# Designing a minibinder against a TIGR01244 family phosphatase

The target is a TIGR01244 family phosphatase from Hyphomicrobiales, possibly a single domain of it.

Target sequence: MTTGVDRGLPADMREIGESFAVSGQISLAHVRAIADAGFSVIICNRPDGEAPDQPGAAQIETEARRLGLAFHYIPVFHSGLTSENVEATRRAVSQADGPIFAYCRSGARSSNLHALTMS

Starting binder: MSEEIAEEVAEMSPEEFREFFEKLLENEEGSPIEAAEVLSYLLQNGMYPHVRVAADVYAEKVRSGELDEEDAEEYASLVRFIREILEEHQQ

The predicted pose of the binder on its target:
């Protein structure tokens, strides 16, 4: 399995099909690598404030938009996945002009949400 | 999820799938993401008996007490959502 480490992508990145990848928490440096790899969209599924040193979604959004990426904040809280999460993800997918990169703490919530969107 | 795994899952009965999915969720880094890929495959292909088994396995993992509180809550919420989907597809 090829990881994205050689291109500066998150080491734990996994592709879920040809147009959707997931990972755990990303850094601002990862945003540049994600853009350079040809992704068009970043989805943040991690609510702000889960860890004290977590980059804020707004910081990631600012860098994503500077590099020409669309950004969606669709937080999945521990209280559960919701219909609103699924609907927002479907809208993000329908609007995407290219591959989507989604992240949360470990990638698991992002993967589960993708599964439930049936896209 | 590799095409080899998808082909294997497509051939499994729900009972065979239970054993497969239980092993998939045992103690490996990355296994939650791989399990989510399998769940996605099941939903996309309308394999609702297997989806029900997946929900039961996640629920058993929660009841086992092996997960920390955050992971247990995440799995419990996933189970609730999956069961709502299953109810929508039953008359």
């Amino acid at each position: 399995m090829t990881t994205g480490v050689d291109r500066g992508l998150p080491a734990d990145m996994r592709e879920i099909g040809e147009s959707f990848a997931v990972s755990g928490q990303i850094s601002l440096a990862h945003v540049r690598a994600i853009a350079d790899a040809g992704f068009s969209v970043i989805i943040c599924n991690r609510p702000d404030g889960e860890a004290p040193d977590q980059p804020g979604a707004a910081q990631i959004e600012t860098e994503a938009r500077r590099l020409g990426l669309a950004f969606h904040y669709i937080p999945v809280f521990h209280s559960g996945l919701t219909s609103e999460n699924v609907e927002a993800t479907r809208r993000a997918v329908s609007q995407a002009d290219g591959p989507i990169f989604a992240y949360c703490r470990s990638g698991a919530r992002s993967s589960n949400l993708h599964a439930l969107t049936m896209s | 999820m590799s095409e080899e795994i998808a082909e294997e899952v497509a051939e499994m009965s729900p009972e065979e799938f239970r054993e497969f999915f239980e092993k998939l969720l045992e103690n490996e880094e990355g296994s939650p993401i791989e399990a989510a890929e399998v769940l996605s495959y099941l939903l996309q292909n309308g394999m609702y008996p297997h989806v029900r088994v997946a929900a039961d396995v996640y629920a058993e993992k929660v009841r086992s007490g092996e997960l920390d509180e955050e992971d247990a809550e995440e799995y419990a919420s996933l189970v609730r959502f999956i069961r709502e989907i299953l109810e929508e597809h039953q008359q």

Every structure and binding effect described here is computed, not measured.

## Helix 5 and the target's loop

We begin with E73M, in binder helix 5, where Glu73 only grazes the target's His78. The prediction: a far better binder. Met73 packs against His78 and Ser79 in a target loop, and the binder's Ser77 and Leu78 gain contact with the target's Leu81. A flexible, nonpolar side chain probably settles against this loop more easily than a carboxylate. This design becomes the running best.

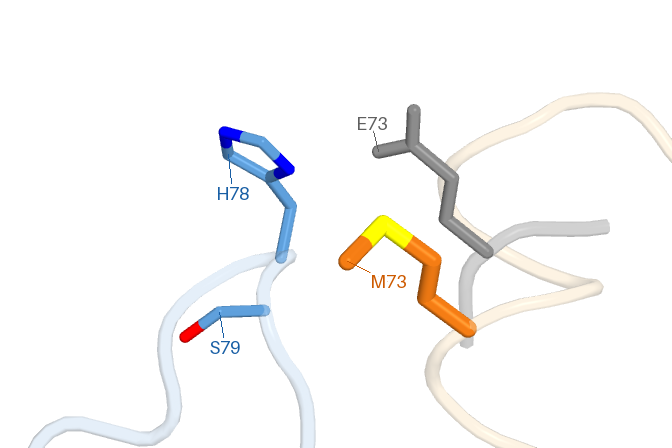
E73M beside target His78 and Ser79, with the old side chain gray, the new one orange and target residues blue. Throughout, dashed lines are the polar contacts of just the one model drawn; the discussion ignores those that don't recur across predictions.

S77N changes a serine that lies against the target's Gly80 and Leu81 and hydrogen-bonds to the Leu81 backbone. As a result, much predicted affinity is lost. No reliable bound structure emerges; asparagine may be too large to sit so near the target's backbone.

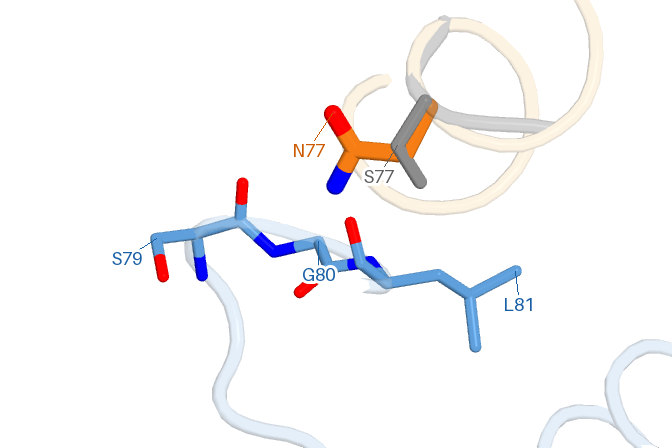
S77N overlaid on the earlier pose, with target Ser79, Gly80 and Leu81.

The next design pairs S77P, at that same serine, with E34P in helix 3, where Glu34 forms a salt bridge with the target's Arg14. This variant is predicted to bind far less tightly than the running best, and its placement is uncertain. Proline can disrupt either helix, so neither mutation can be singled out.

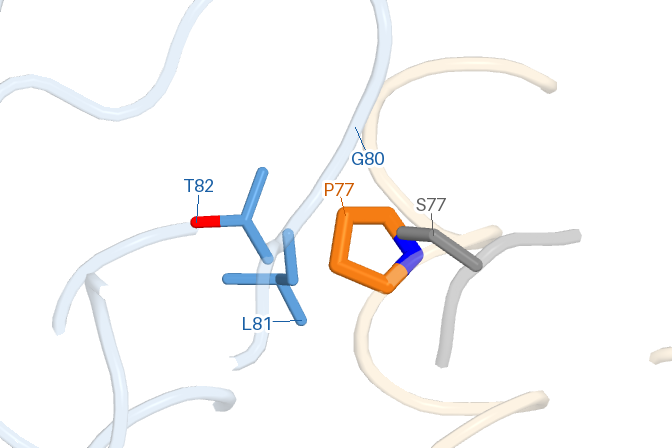
S77P overlaid on the earlier pose, with target Gly80, Leu81 and Thr82.

F81W enlarges the binder's Phe81, which nestles among the target's Leu81, Thr82, Ser83, Val86 and Leu116. Computed binding is far weaker than that of the running best. No convincing complex forms, which suggests that the site cannot accommodate an indole.

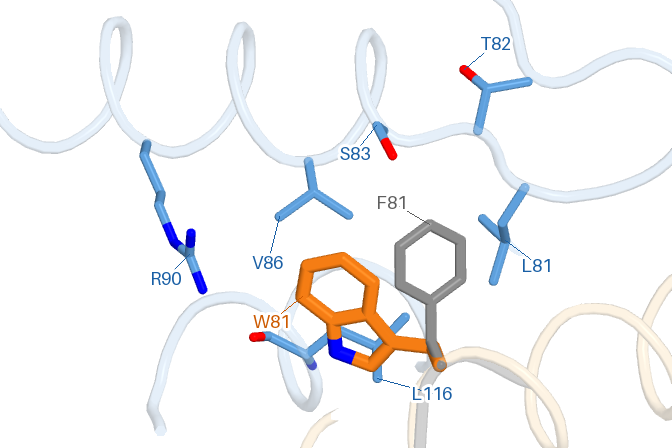
F81W overlaid on the earlier pose, with target residues including Leu81, Val86 and Leu116.

## Helix 3 and the target's strands

E34I replaces the glutamate that pairs with the target's Arg14. The prediction: a much worse binder. Ile34 hardly reaches the arginine, and the neighbouring binder residue Ile33 leaves the target's Val22 and Ser111 while gaining Ala108. Losing the polar link plausibly unsettles this stretch of helix.

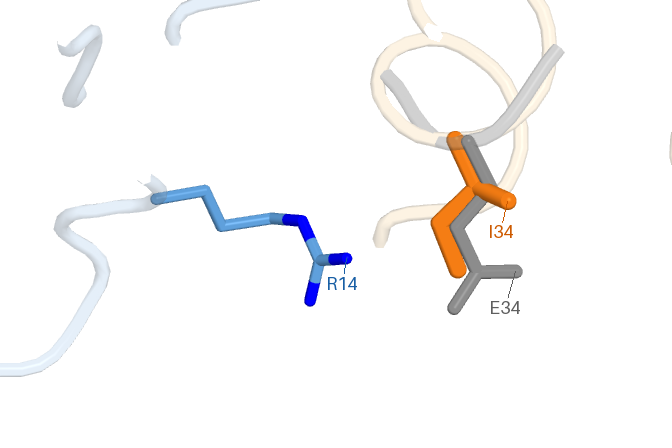
E34I beside target Arg14.

E37F puts a ring in place of Glu37, which rests on the target's Ile16 and also forms a salt bridge with Arg14. With this mutation, modelled affinity falls sharply. Phe37 only brushes Ile16, and the binder's Ser77 and Leu78 lose their packing on the target's Leu81. The rigid ring seems to fit poorly where a flexible chain lay.

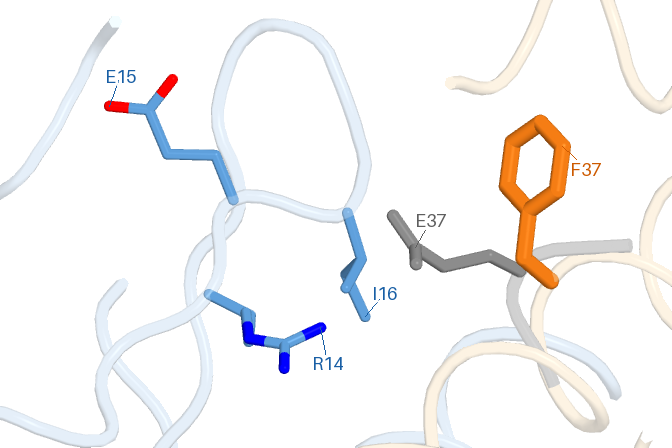
E37F beside target Arg14, Glu15 and Ile16.

## Around the target's Leu116 and Arg14

I82L alters a helix 5 residue in marginal contact with the target's Leu116. The variant is expected to bind more tightly than the running best. Leu82 still makes little contact, although the binder's Leu43 now meets the target's Met118. The local contacts do not explain the gain; leucine's greater preference for helices may contribute. I82L is carried forward with E73M.

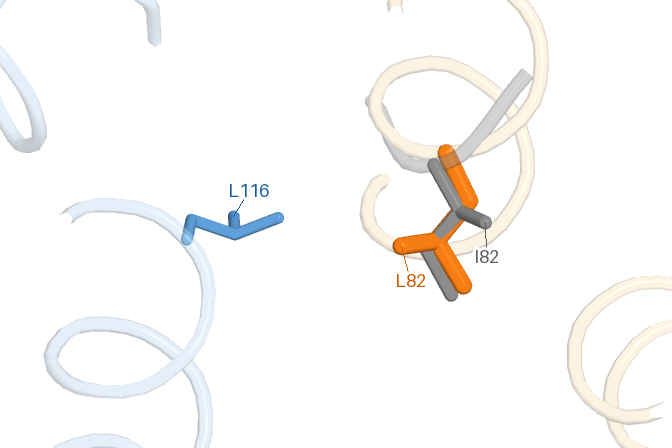
I82L beside target Leu116.

E34G removes the side chain that packs and pairs with the target's Arg14. Predicted binding is weaker than that of the running best. Gly34 scarcely meets the arginine, and both the missing salt bridge and a more flexible helix are likely costs.

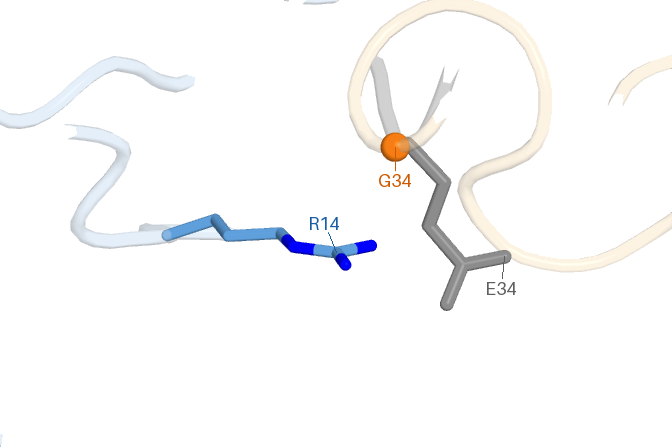
E34G beside target Arg14.

E70T and F81P come together in helix 5, where Glu70 touches the target's His78 and Phe81 fills the site between the target's Leu81, Val86 and Leu116. The computed result: a far worse binder. Thr70 contacts the target's Arg105 instead, while Pro81 keeps only Leu81 and Leu116. Trading a well-packed ring for a helix breaker is a plausible cause, but the two mutations are not separated.

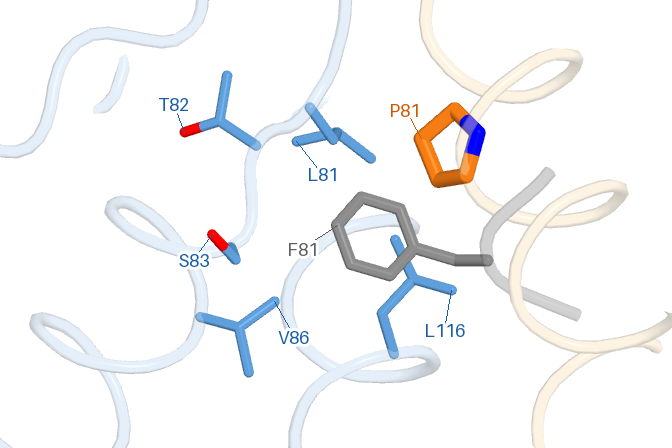
F81P among target Leu81, Thr82, Ser83, Val86 and Leu116.

E34M with L78T changes both a partner of the target's Arg14 and a leucine lying against the target's Leu81, Asn112 and Leu116. As a result, a great deal of predicted affinity is lost. Met34 touches Arg14 without a salt bridge, Thr78 just skims Asn112, and the binder shifts on the target. The lost charge, the lost nonpolar bulk or both could be responsible.

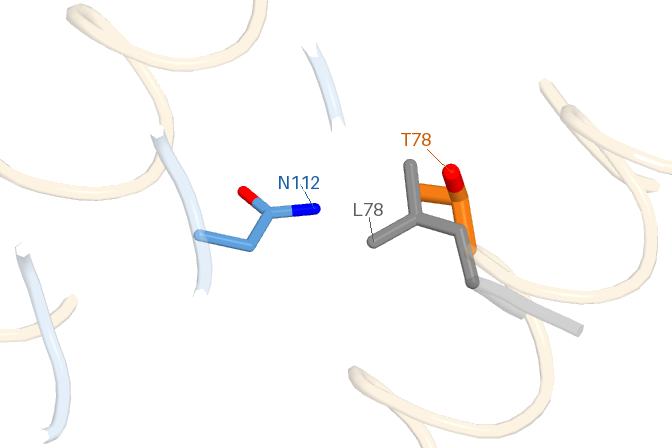
L78T beside target Asn112, with the old binder overlaid on the new pose.

## Facing the target's helices

A36Q lengthens a small helix 3 residue that sits against the target's Ser111 and Asn112. This variant is modelled to bind much less tightly than the running best. It finds no well-defined position, probably because the space suits little more than a methyl group.

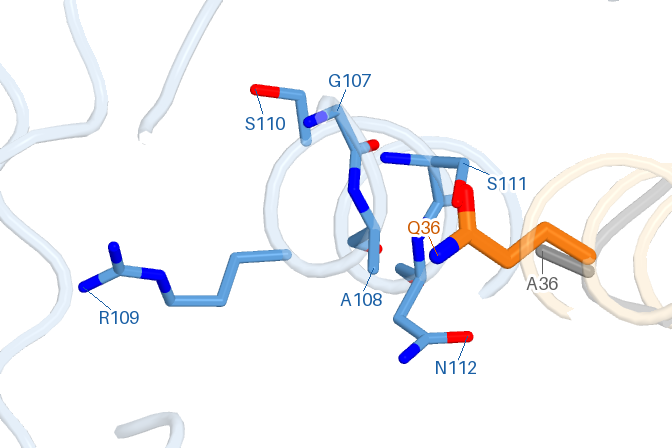
A36Q overlaid on the earlier pose, with target Gly107 through Asn112.

F81W is now tried in the design carrying Leu82, again replacing the ring that spans the target's Leu81, Val86 and Leu116. Predicted binding is far weaker than that of the running best. Once more the complex cannot be placed reliably, so the changed neighbour apparently makes no room for tryptophan.

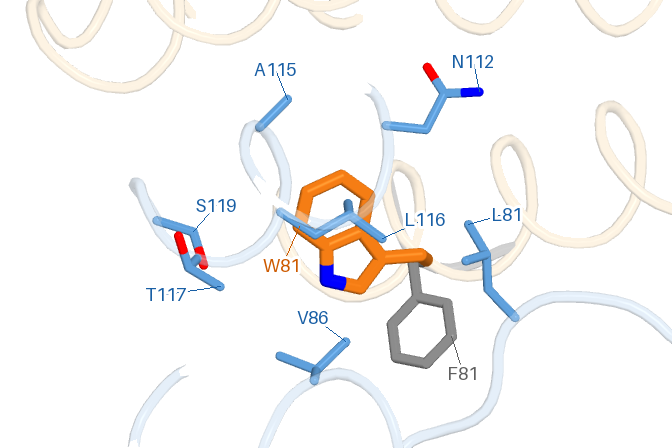
F81W overlaid on the earlier pose, with target residues including Leu81, Val86, Ala115 and Leu116.

## The target's Arg14 and Ile16

E34Y swaps the glutamate paired with the target's Arg14 for a polar aromatic residue. The prediction: essentially no change in binding. Tyr34 packs against Arg14 and hydrogen-bonds to it. Isoleucine, glycine, proline and methionine offer no comparable polar partner, so the position may need a polar interaction more than a charge. The running best keeps Glu34.

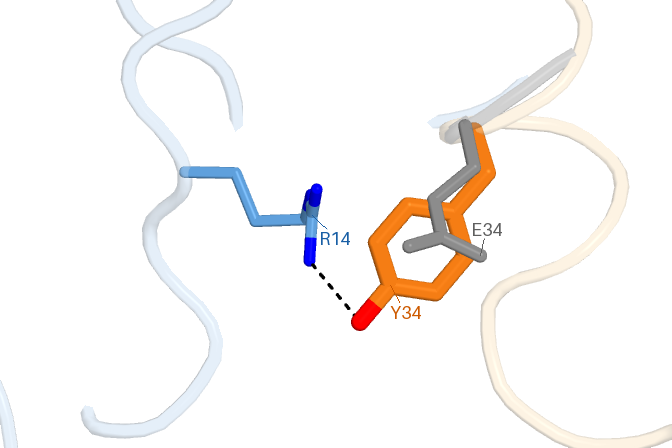
E34Y beside target Arg14.

E37A and L39I both lie in helix 3, where Glu37 engages the target's Arg14 and Ile16 and Leu39 rests on its Ala115. Together they cost much of the computed affinity. Ala37 makes no lasting contact, Ile39 only grazes the target's Asn112, and the binder moves. Shortening one side chain and adding a β-branch to the other may each loosen the fit.

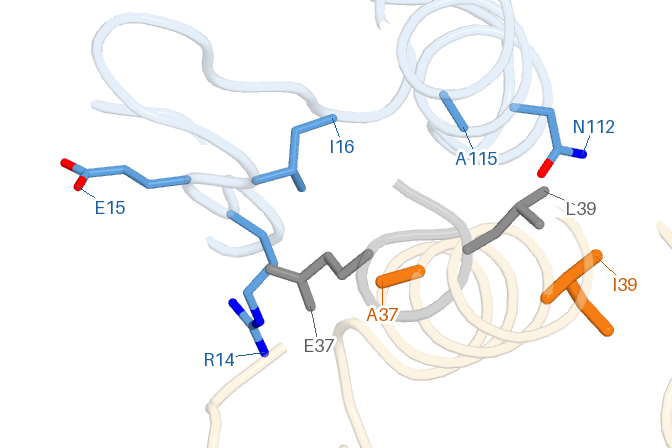
E37A and L39I with target Arg14, Glu15, Ile16, Asn112 and Ala115.

E37M replaces the same partner of the target's Arg14 and Ile16 with a long, uncharged chain. The variant is predicted to bind about as tightly as the running best, and is not kept. Met37 gives up the salt bridge but stays against Ile16. Since phenylalanine and alanine both lose that packing, flexible reach appears to matter more here than charge.

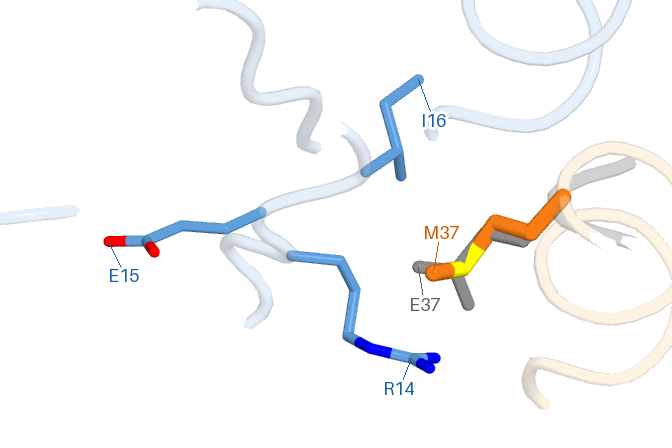
E37M beside target Arg14, Glu15 and Ile16.

## The target's loop and C-terminal helix

L82F enlarges the binder leucine that lightly touches the target's Leu116. Modelled binding is much weaker than that of the running best. There is no dependable structure to interpret, but the ring may crowd the interface or the binder's own core.

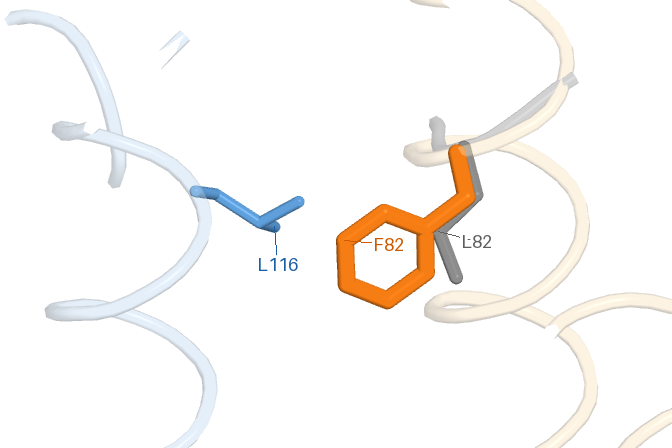
L82F overlaid on the earlier pose, with target Leu116.

S77V replaces the serine that hydrogen-bonds to the backbone of the target's Leu81. The prediction: a far worse binder, with no settled place on the target. Valine adds bulk and lacks a hydroxyl. Taken with asparagine and proline, it suggests that this position depends on serine's small size and hydrogen bond.

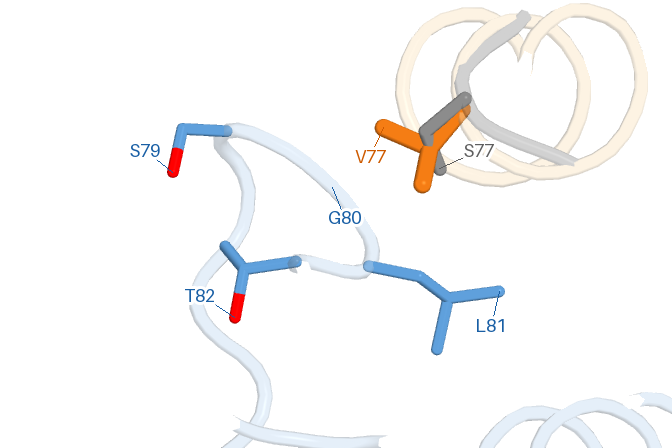
S77V overlaid on the earlier pose, with target Ser79 through Thr82.

S40A and Q44K change helix 3, where Ser40 lies against the target's Ala115 and Gln44 against its Met118. As a result, predicted affinity is gained. Ala40 keeps the Ala115 contact, whereas Lys44 hardly meets Met118. Alanine may suit both the helix and its nonpolar partner, but no new contact explains the gain, and neither mutation is tested alone. Both are kept.

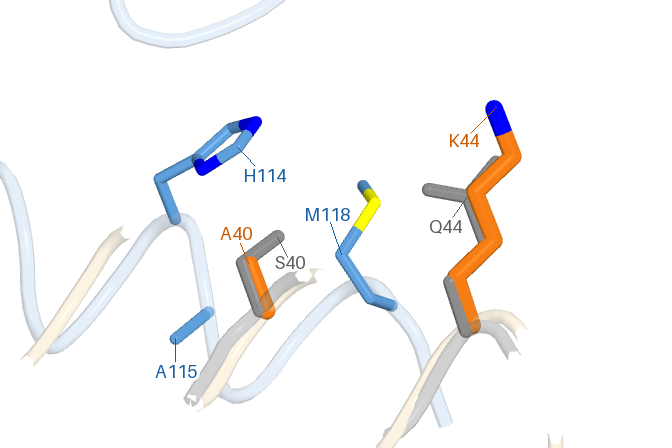
S40A and Q44K beside target His114, Ala115 and Met118.

## The whole interface

The best design overall carries S40A, Q44K, E73M and I82L. Its interface is modelled with confidence, and it is predicted to bind far better than the starting binder.

Final binder: MSEEIAEEVAEMSPEEFREFFEKLLENEEGSPIEAAEVLAYLLKNGMYPHVRVAADVYAEKVRSGELDEEDAMEYASLVRFLREILEEHQQ

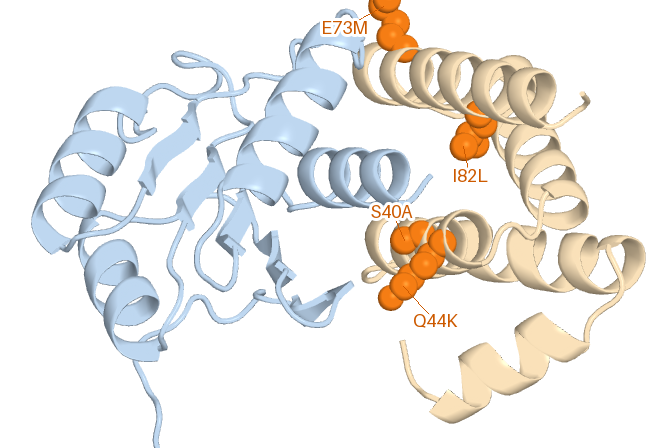
The final complex, with the target pale blue, the binder pale orange and side chains that differ from the start as orange spheres.

On binder helix 5, the predictions favor a close fit to the target's loop: methionine at 73 against Ser79, and serine at 77 bonded to the Leu81 backbone. Leucine at 78 and phenylalanine at 81 cover the nonpolar patch around the target's Leu81 and Leu116. At binder position 82, leucine is preferred to isoleucine or phenylalanine.

On helix 3, they favor a side chain at 34 that can form a salt bridge or hydrogen bond with the target's Arg14, and a long, flexible one at 37 that reaches its Ile16. Position 36 should stay small. The best design also sets Ile33 against the target's Val22, Leu39 and Ala40 against its Ala115, and Leu43 against its Met118.

The predictions disfavor extra bulk at binder positions 36, 77, 81 and 82, isoleucine or glycine at 34, and phenylalanine at 37. Designs that introduce proline into these helices, or shorten residue 37 or 78, also fare poorly, though that evidence comes only from paired mutations.